The target is DNA-directed RNA polymerase subunit beta from Rothia.

Target sequence: MSERERAETAQTQPEQQTQPEAQNQPEVGSQPGGLTPVERRILEVERRRFKHQGSKEKAIIAAGFTPIAYYQRLNVMLDDERVRAAAPQIIDVLRARRDTD

Starting antibody Fv, numbered sequentially along each chain: VH: EVQLVESGGGLVQPGGSLRLSCAASGFTIKNYFIHWVRQAPGKGLEWVASIYPKFGVIYYADSVKGRFTISADTSKNTAYLQMNSLRAEDTAVYYCARFDPFLNDGKFDSYWGQGTLVTVSS VL: DIQMTQSPSSLSASVGDRVTITCRASQSILNHLAWYQQKPGKAPKLLIYSASSLPSGVPSRFSGSRSGTDFTLTISSLQPEDFATYYCQQDLVLPLTFGQGTKVEIK

Predicted complex (target, then binder):
């Protein structure tokens, strides 16, 4: 069985229709910093510089998300004061980018 | 209710240009991926382009890169597909669509417009 | 890019028949597979999401299953209103890709 097929088997259980379960933690029971494992992985991707959009997409998938689910989750996180309190520097930068629209 | 309405289709010569509009109501397009999907007469569905306006994320199918430009005007709640250097193989009904993310209350849905026909013919 | 290979391209069946349609992904897409039904002159309608989940309002005679990169849509007892073309679509990565479609005709 290839590694992909083992991961696919884990994904076929009737979990919610969101991205692969972020395995480690549901959002309940956050780390002491107020970030769930899912939220932390998303912000780790956002901290990186990417030369090309394709490179960011690969990182998003490697972190366990589809691009659609990733950006929808990030959108919710930008307006969550718990998340901002846990990671103010990156959230404030991302909010400023949103506000220049 | 969520609605998407395409417009701007028509007859155009090869090498010509056309701009399609996707007017949205019942939701704010800034917060969602908006997709263009086309269907040539008697053929299957082909994804063309996507935009997530809030984050400025844009994707194109290889068949249209460099010729088509997707954009959005969030003040008009409308997405656009600018099609340049049109070819006969671009002839299709063009749909815009919103596919809900998996985060939507455990209920997954998709919303499609009625489609607008683009015919590229000399 | 992930290619979706759908078979058969068309089939004819009688009311009451069990119909199966298959879709194979060129690489792993986990359960990120949707099925659409499209009737002539209409936009596609979501029939199955996440490989096997039914949206509200879709009749229980429709079901989806996955074995590795092989996906199956089953109609357990074909009805006259099931005359349509069916498409699979992967939604794991962009570019989004569709199978080429299966036209189901009622005898």
């Amino acid at each position: 069985m290839s590694e992909r097929e083992r991961a696919e088997t884990a994904q076929t259980q009737p979990e919610q229709q969101t991205q692969p379960e972020a395995q480690n933690q549901p959002e309940v029971g956050s780390q002491p910093g107020g970030l769930t494992p899912v939220e932390r992985r998303i912000l780790e991707v956002e901290r990186r510089r990417f030369k090309h959009q394709g490179s960011k997409e690969k990182a998003i998938i490697a972190a366990g998300f589809t691009p659609i689910a990733y950006y929808q989750r990030l959108n919710v996180m930008l307006d969550d004061e718990r998340v901002r309190a846990a990671a103010p520097q990156i959230i404030d930068v991302l909010r400023a980018r949103r506000d220049t629209d | 209710e969520v609605q998407l309405v395409e417009s701007g289709g028509g007859l155009v010569q090869p090498g010509g240009s056309l701009r399609l509009s996707c007017a949205a109501s019942g939701f704010t397009i800034k917060n969602y991926f908006i997709h263009w999907v086309r269907q040539a007469p008697g053929k299957g569905l082909e994804w063309v382009a996507s935009i997530y306006p809030k984050f400025g994320v844009i994707y194109y199918a290889d068949s249209v890169k460099g010729r088509f430009t997707i954009s959005a005007d969030t003040s008009k709640n409308t997405a656009y597909l600018q099609m340049n250097s049109l070819r006969a193989e671009d002839t299709a009904v063009y749909y815009c669509a919103r596919f809900d993310p998996f985060l939507n209350d455990g209920k997954f849905d998709s919303y499609w417009g009625q489609g607008t026909l683009v015919t590229v013919s000399s | 890019d992930i290619q979706m290979t759908q078979s058969p391209s068309s089939l004819s069946a009688s009311v009451g028949d069990r119909v199966t349609i298959t879709c194979r992904a060129s690489q792993s897409i986990l359960n990120h597979l949707a099925w659409y039904q499209q009737k002539p002159g209409k936009a596609p309608k979501l029939l199955i999401y996440s490989a096997s989940s039914l949206p509200s309002g879709v009749p229980s005679r429709f079901s989806g299953s996955r074995s590795g990169t092989d996906f199956t849509l089953t109609i357990s007892s074909l009805q006259p209103e099931d005359f349509a073309t069916y498409y699979c679509q992967q939604d794991l990565v962009l570019p989004l890709t569709f199978g080429q479609g299966t036209k189901v005709e009622i005898k």

All structures and binding outcomes here are computed predictions, and none has been measured.

## Light-chain 92

Problem: May I ask whether arginine in place of light-chain Leu92 is bad news for predicted binding?

Solution: No, it's good news. In CDR-L3, leucine only grazes the target's Thr66 and Pro67, whereas the long, positive arginine forms a salt bridge with target Glu15, a plausible source of the gain. The pose shifts, and light-chain Leu94 settles against target Glu57. This variant becomes the parent sequence.

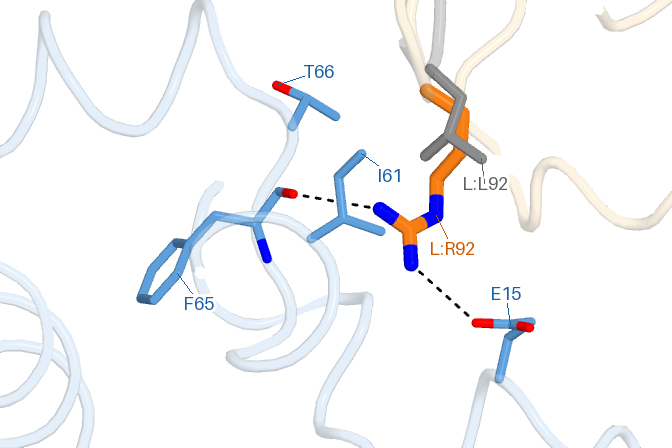
Arginine (orange) in place of light-chain Leu92 (gray), with target Glu15, Ile61, Phe65 and Thr66 (blue). Dashes in these pictures mark polar contacts in a single prediction; the description keeps to bonds found in a majority of the models.

## Heavy-chain 33, 52 and 100

Problem: Could you say whether methionine in place of heavy-chain Phe33, tryptophan in place of Tyr52 and serine in place of Asp100 together favour predicted binding?

Solution: No, they are strongly unfavourable. In the parent sequence, Phe33 (CDR-H1) rests on the target's Ile68 and Tyr71, Tyr52 (CDR-H2) meets target Tyr71 and Gln72, and Asp100 (CDR-H3) brushes that same glutamine. The variant cannot be placed reliably. Reshaping two aromatic contacts may spoil the fit, but no single replacement can be blamed.

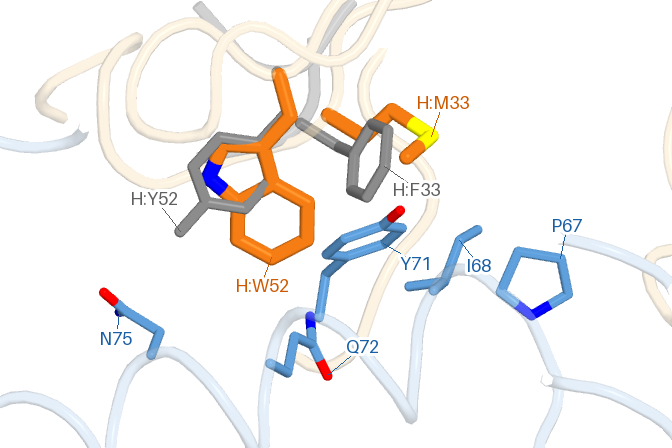
Tryptophan in place of heavy-chain Tyr52 and methionine in place of Phe33, with target Ile68, Tyr71 and Gln72.

## Light-chain 31

Problem: Would glycine in place of light-chain Asn31 improve our hit's predicted binding?

Solution: No, it's a lateral change. This CDR-L1 asparagine hardly reaches the target's Glu21, and glycine makes no lasting contact. Although the pose moves, the side chain seems to contribute little. The parent sequence stays.

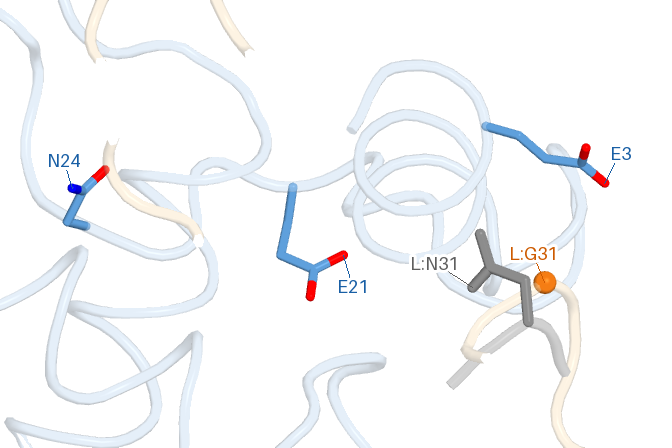
Glycine in place of light-chain Asn31, with target Glu3, Glu21 and Asn24.

## Heavy-chain 57

Problem: Is predicted binding impaired by glutamine in place of heavy-chain Val57?

Solution: Yes, severely. Valine in CDR-H2 lies against the ring of the target's Tyr71, while the glutamine variant finds no dependable binding position. A longer, polar side chain probably suits this spot less well than a compact, nonpolar one.

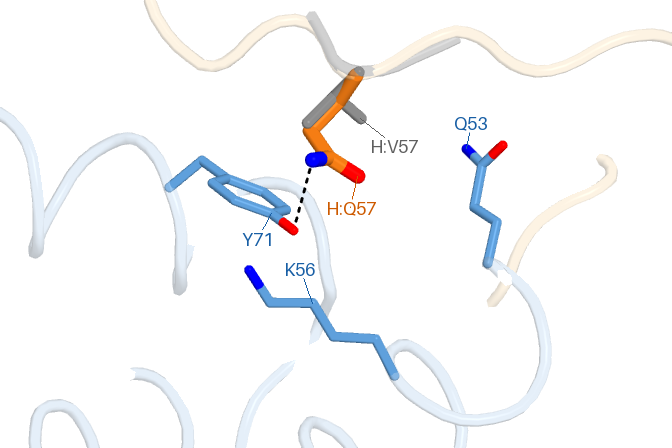
Glutamine in place of heavy-chain Val57, with target Gln53, Lys56 and Tyr71.

## Heavy-chain 52

Problem: What's the verdict on glycine in place of heavy-chain Tyr52?

Solution: Unfavourable, with weaker predicted binding. Tyrosine covers the target's Tyr71 and Gln72; glycine holds on to neither, and the binder shifts. Removing the ring presumably leaves a gap against the target helix.

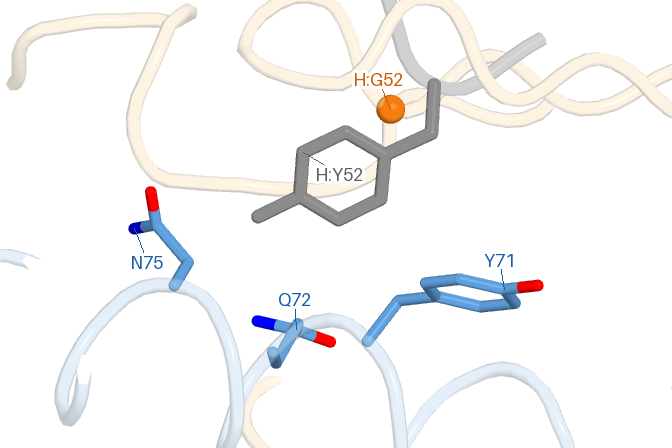
Glycine in place of heavy-chain Tyr52, with target Tyr71, Gln72 and Asn75.

## Heavy-chain 56, light-chain 30 and 32

Problem: Would you expect glutamate in place of heavy-chain Gly56, glycine in place of light-chain Leu30 and glutamine in place of light-chain His32 to destabilise the complex?

Solution: Yes, it is predicted to be destabilised. In the parent's CDR-L1, Leu30 touches the target's Glu15 and His32 its Thr66, while Gly56 in CDR-H2 has no regular partner. The variant's placement is uncertain. Lost light-chain packing or a strained heavy-chain loop could be responsible, but the effects cannot be separated.

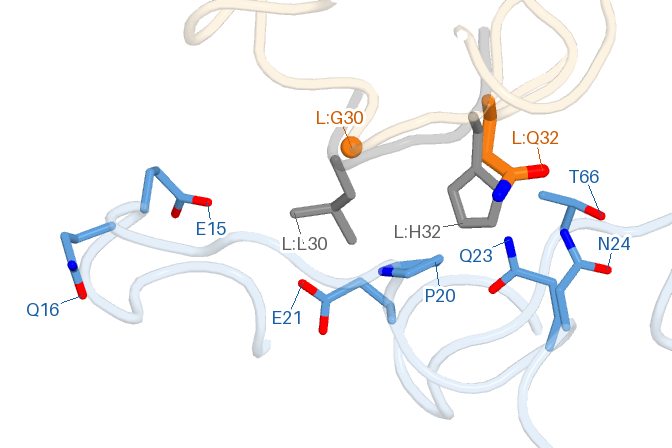
Glutamine in place of light-chain His32 and glycine in place of Leu30, with target Glu15 and Thr66.

## Heavy-chain 55

Problem: If you don't mind my asking, is leucine in place of heavy-chain Phe55 bad news for predicted binding?

Solution: Yes, very bad news. This CDR-H2 ring spans the target's Tyr71, Leu74, Asn75 and Leu78, a largely hydrophobic patch of helix. With leucine, no trustworthy arrangement emerges. Being nonpolar is apparently insufficient, and the patch seems to need a broad, flat ring.

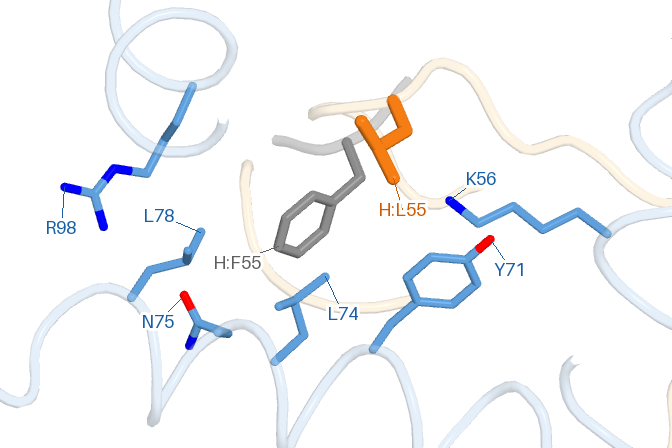
Leucine in place of heavy-chain Phe55, with target Tyr71, Leu74, Asn75 and Leu78.

## Heavy-chain 59

Problem: Sorry to bother you, but is phenylalanine in place of heavy-chain Tyr59 favourable for predicted binding?

Solution: No, unfavourable. Tyrosine in CDR-H2 leans on the target's Gln53, which phenylalanine scarcely touches, so the hydroxyl may help seat the ring beside this polar partner. In the shifted pose, heavy-chain Tyr52 gains packing and a hydrogen bond with target Asn75, and heavy-chain Lys54 a salt bridge with target Asp79, yet these do not compensate.

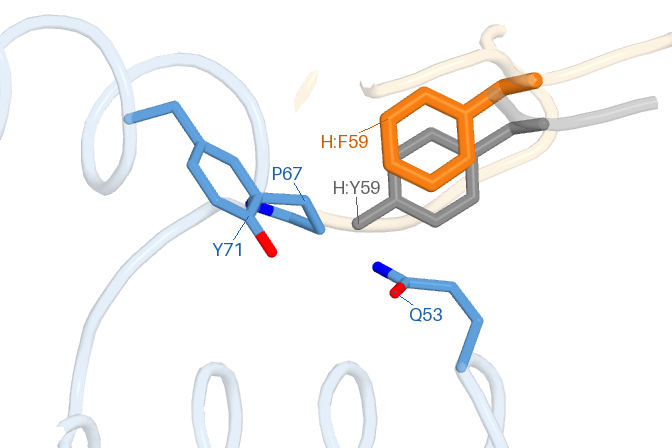
Phenylalanine in place of heavy-chain Tyr59, with target Gln53, Pro67 and Tyr71.

## Heavy-chain 57 again

Problem: Would swapping the parent sequence for a variant with isoleucine in place of heavy-chain Val57 improve predicted binding?

Solution: No, it's a major setback. Valine's contact with the target's Tyr71 gives way to a complex that cannot be modelled with confidence. Isoleucine is also nonpolar and only one carbon larger, so, taken with glutamine, it suggests a tight limit on size.

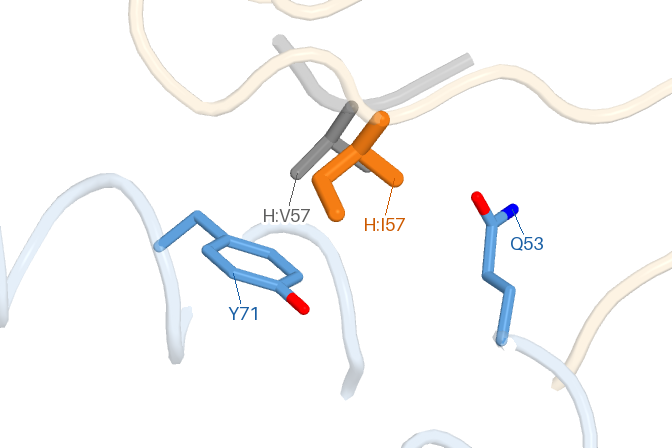
Isoleucine in place of heavy-chain Val57, with target Gln53 and Tyr71.

## Heavy-chain 99

Problem: Is predicted binding impaired by histidine in place of heavy-chain Phe99?

Solution: No, it's preserved. This CDR-H3 phenylalanine has no consistent target contact, and histidine merely skims the target's Gln72 as the pose adjusts. Either ring seems acceptable so far from the target surface. The parent sequence is retained.

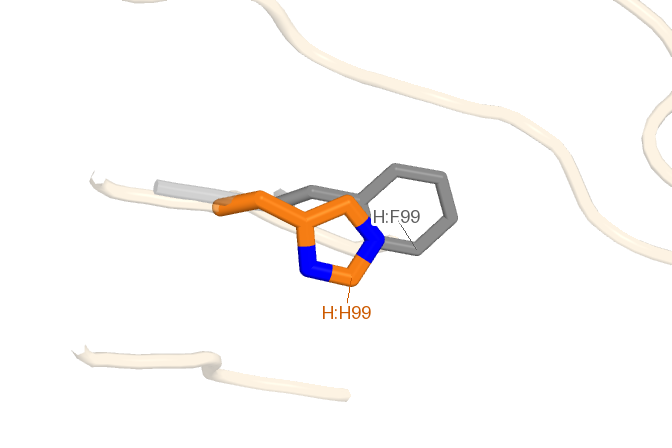
Histidine in place of heavy-chain Phe99, with no target residue near enough to draw.

## Light-chain 96

Problem: What's the verdict on tyrosine in place of light-chain Leu96?

Solution: Unfavourable: predicted binding weakens. Leucine in CDR-L3 has no stable contact here, and tyrosine reaches the target's Ile68. However, the pose changes and heavy-chain Tyr52 loses target Gln72. The bulkier ring may gain its contact by nudging the binder out of position.

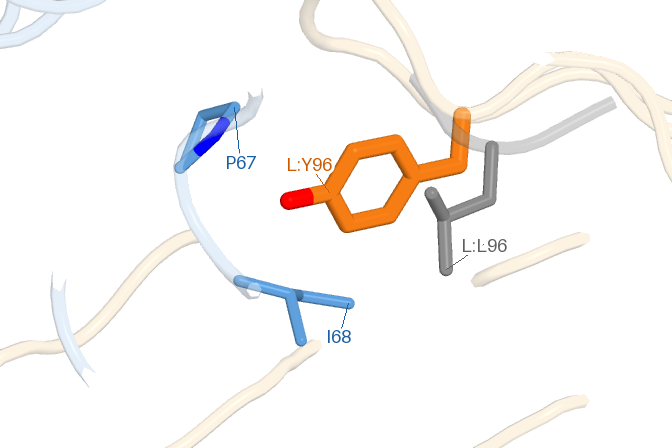
Tyrosine in place of light-chain Leu96, with target Pro67 and Ile68.

## Light-chain 94

Problem: Would you expect phenylalanine in place of light-chain Leu94 to destabilise the complex?

Solution: No, it is predicted to be greatly stabilised. Leucine in CDR-L3 touches the target's Glu57 and Pro67. Phenylalanine covers target Pro67 and Ile68, with a backbone hydrogen bond to target Glu57. Its larger ring probably fills this nonpolar surface better. Heavy-chain Val57 also gains contact with target Gln53, and heavy-chain Tyr59 with target Glu57. This variant is the new parent sequence.

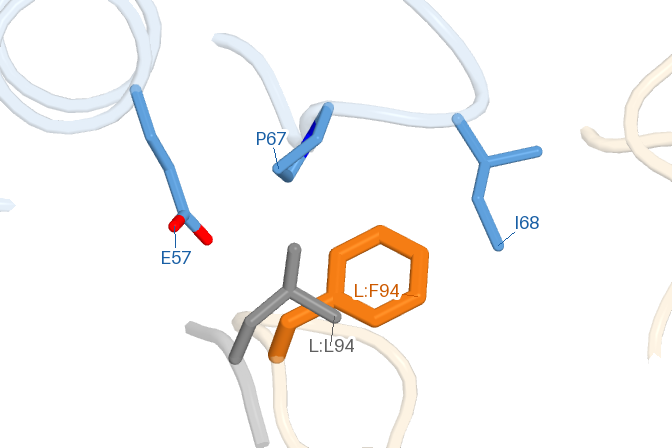
Phenylalanine in place of light-chain Leu94, with target Glu57, Pro67 and Ile68.

## Heavy-chain 52, 101 and 102

Problem: May I ask whether phenylalanine in place of heavy-chain Tyr52, alanine in place of Pro101 and tyrosine in place of Phe102 are bad news for predicted binding?

Solution: No, together they're good news, and the variant becomes the parent sequence. Phe52 keeps the target's Tyr71 and adds its Asn75. In CDR-H3, Ala101 retains proline's contacts with target Ile68 and Ala69, and trades packing against target Gln72 for a backbone hydrogen bond, perhaps helped by the amide hydrogen that proline lacks. Position 102 leaves target Gln23 and Asn24 and just grazes target Gln72.

Elsewhere, heavy-chain Asp100 meets target Gln72 and heavy-chain Leu103 meets target Phe65. Target Gln53 gains a backbone hydrogen bond with heavy-chain Ile58, but loses its contact with heavy-chain Val57 and a hydrogen bond with heavy-chain Tyr59. The credit belongs to the set as a whole.

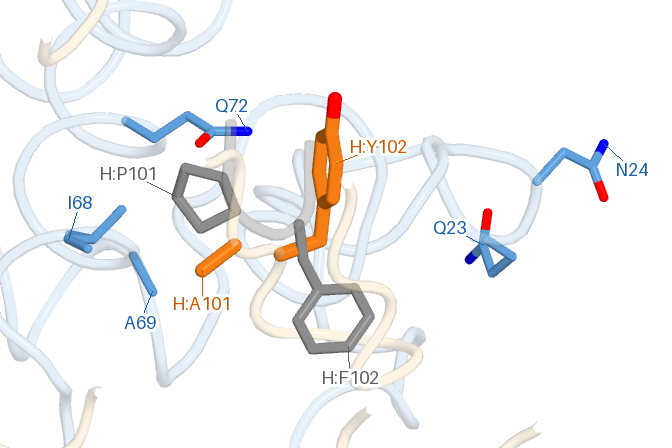
Alanine in place of heavy-chain Pro101 and tyrosine in place of Phe102, with target Gln23, Asn24, Ile68, Ala69 and Gln72.

## Heavy-chain 102

Problem: Could you say whether isoleucine in place of heavy-chain Tyr102 favours predicted binding?

Solution: It's neutral. Where tyrosine only brushes the target's Gln72, isoleucine nestles against target Ala69, Gln72 and Arg73, with a backbone hydrogen bond to the glutamine. Heavy-chain Asn31 reaches target Asn75, but the shifted pose reverses the contact changes just described for heavy-chain Val57, Ile58, Tyr59, Asp100 and Leu103. Gains and losses appear to cancel, and the parent sequence stays.

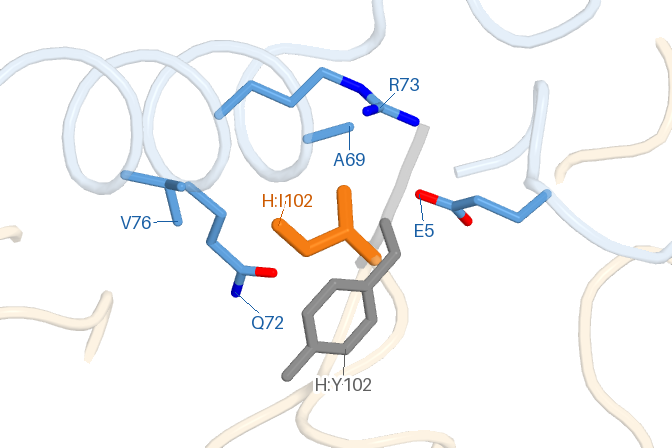
Isoleucine in place of heavy-chain Tyr102, with target Ala69, Gln72 and Arg73 and the old binder laid onto the new pose.

## Heavy-chain 55 and 57, light-chain 32

Problem: Would methionine in place of heavy-chain Phe55, leucine in place of heavy-chain Val57 and isoleucine in place of light-chain His32 improve predicted binding?

Solution: No, it's a large setback. Met55 keeps the target's Leu74 and Asn75 and reaches its Arg98, but loses its Tyr71 and Leu78. Leu57 still touches target Tyr71, and Ile32 adds target Glu3 to the existing Thr66 contact. As the binder moves, target Asn75 exchanges its hydrogen bond with heavy-chain Lys54 for one with heavy-chain Asn31, and target Gln53 loses heavy-chain Ile58 and Tyr59. Earlier variants cast suspicion on both heavy-chain replacements, though neither is isolated here.

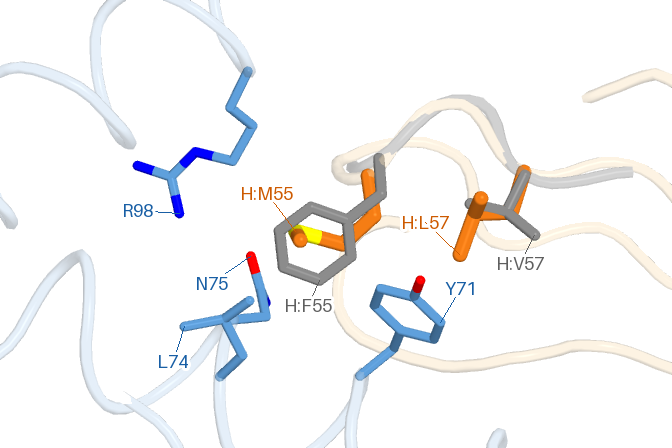
Methionine in place of heavy-chain Phe55 and leucine in place of Val57, with target Tyr71, Leu74, Asn75 and Arg98 and the old binder laid onto the new pose.

## What the predictions favour

The best design carries light-chain Arg92 and Phe94 with heavy-chain Phe52, Ala101 and Tyr102. Its interface is modelled confidently, and its predicted binding is far better than the starting design's.

Final sequence: VH: EVQLVESGGGLVQPGGSLRLSCAASGFTIKNYFIHWVRQAPGKGLEWVASIFPKFGVIYYADSVKGRFTISADTSKNTAYLQMNSLRAEDTAVYYCARFDAYLNDGKFDSYWGQGTLVTVSS VL: DIQMTQSPSSLSASVGDRVTITCRASQSILNHLAWYQQKPGKAPKLLIYSASSLPSGVPSRFSGSRSGTDFTLTISSLQPEDFATYYCQQDRVFPLTFGQGTKVEIK

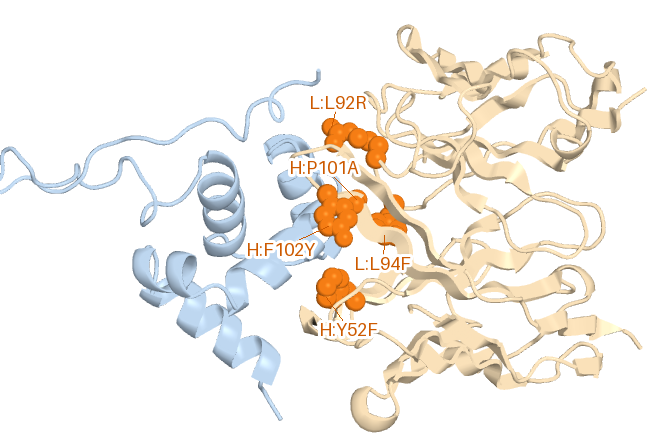
The final complex, with the target pale blue, the binder pale orange and side chains that differ from the start as orange spheres.

The predictions favour covering the target's helical surface from Pro67 to Leu78 with well-fitted rings. Heavy-chain Phe33, an aromatic residue at 52, Phe55 and the small Val57 surround target Tyr71. Light-chain Phe94, the most helpful single replacement, covers target Pro67 and Ile68.

Polar contacts border this core. Heavy-chain Lys54 hydrogen-bonds to target Asn75, and tyrosine is preferred to phenylalanine at heavy-chain 59, beside target Gln53. Backbone hydrogen bonds link heavy-chain Ile58, heavy-chain Ala101 and light-chain Phe94 to target Gln53, Gln72 and Glu57, respectively. Arginine is favoured at light-chain 92, although its salt bridge is absent from the final model.

Light-chain 31 and heavy-chain 99 and 102 tolerate the replacements tried. The predictions argue against removing the rings at heavy-chain 52 or 55, enlarging heavy-chain Val57, or putting tyrosine at light-chain 96, where the new contact appears to come at the expense of the surrounding fit.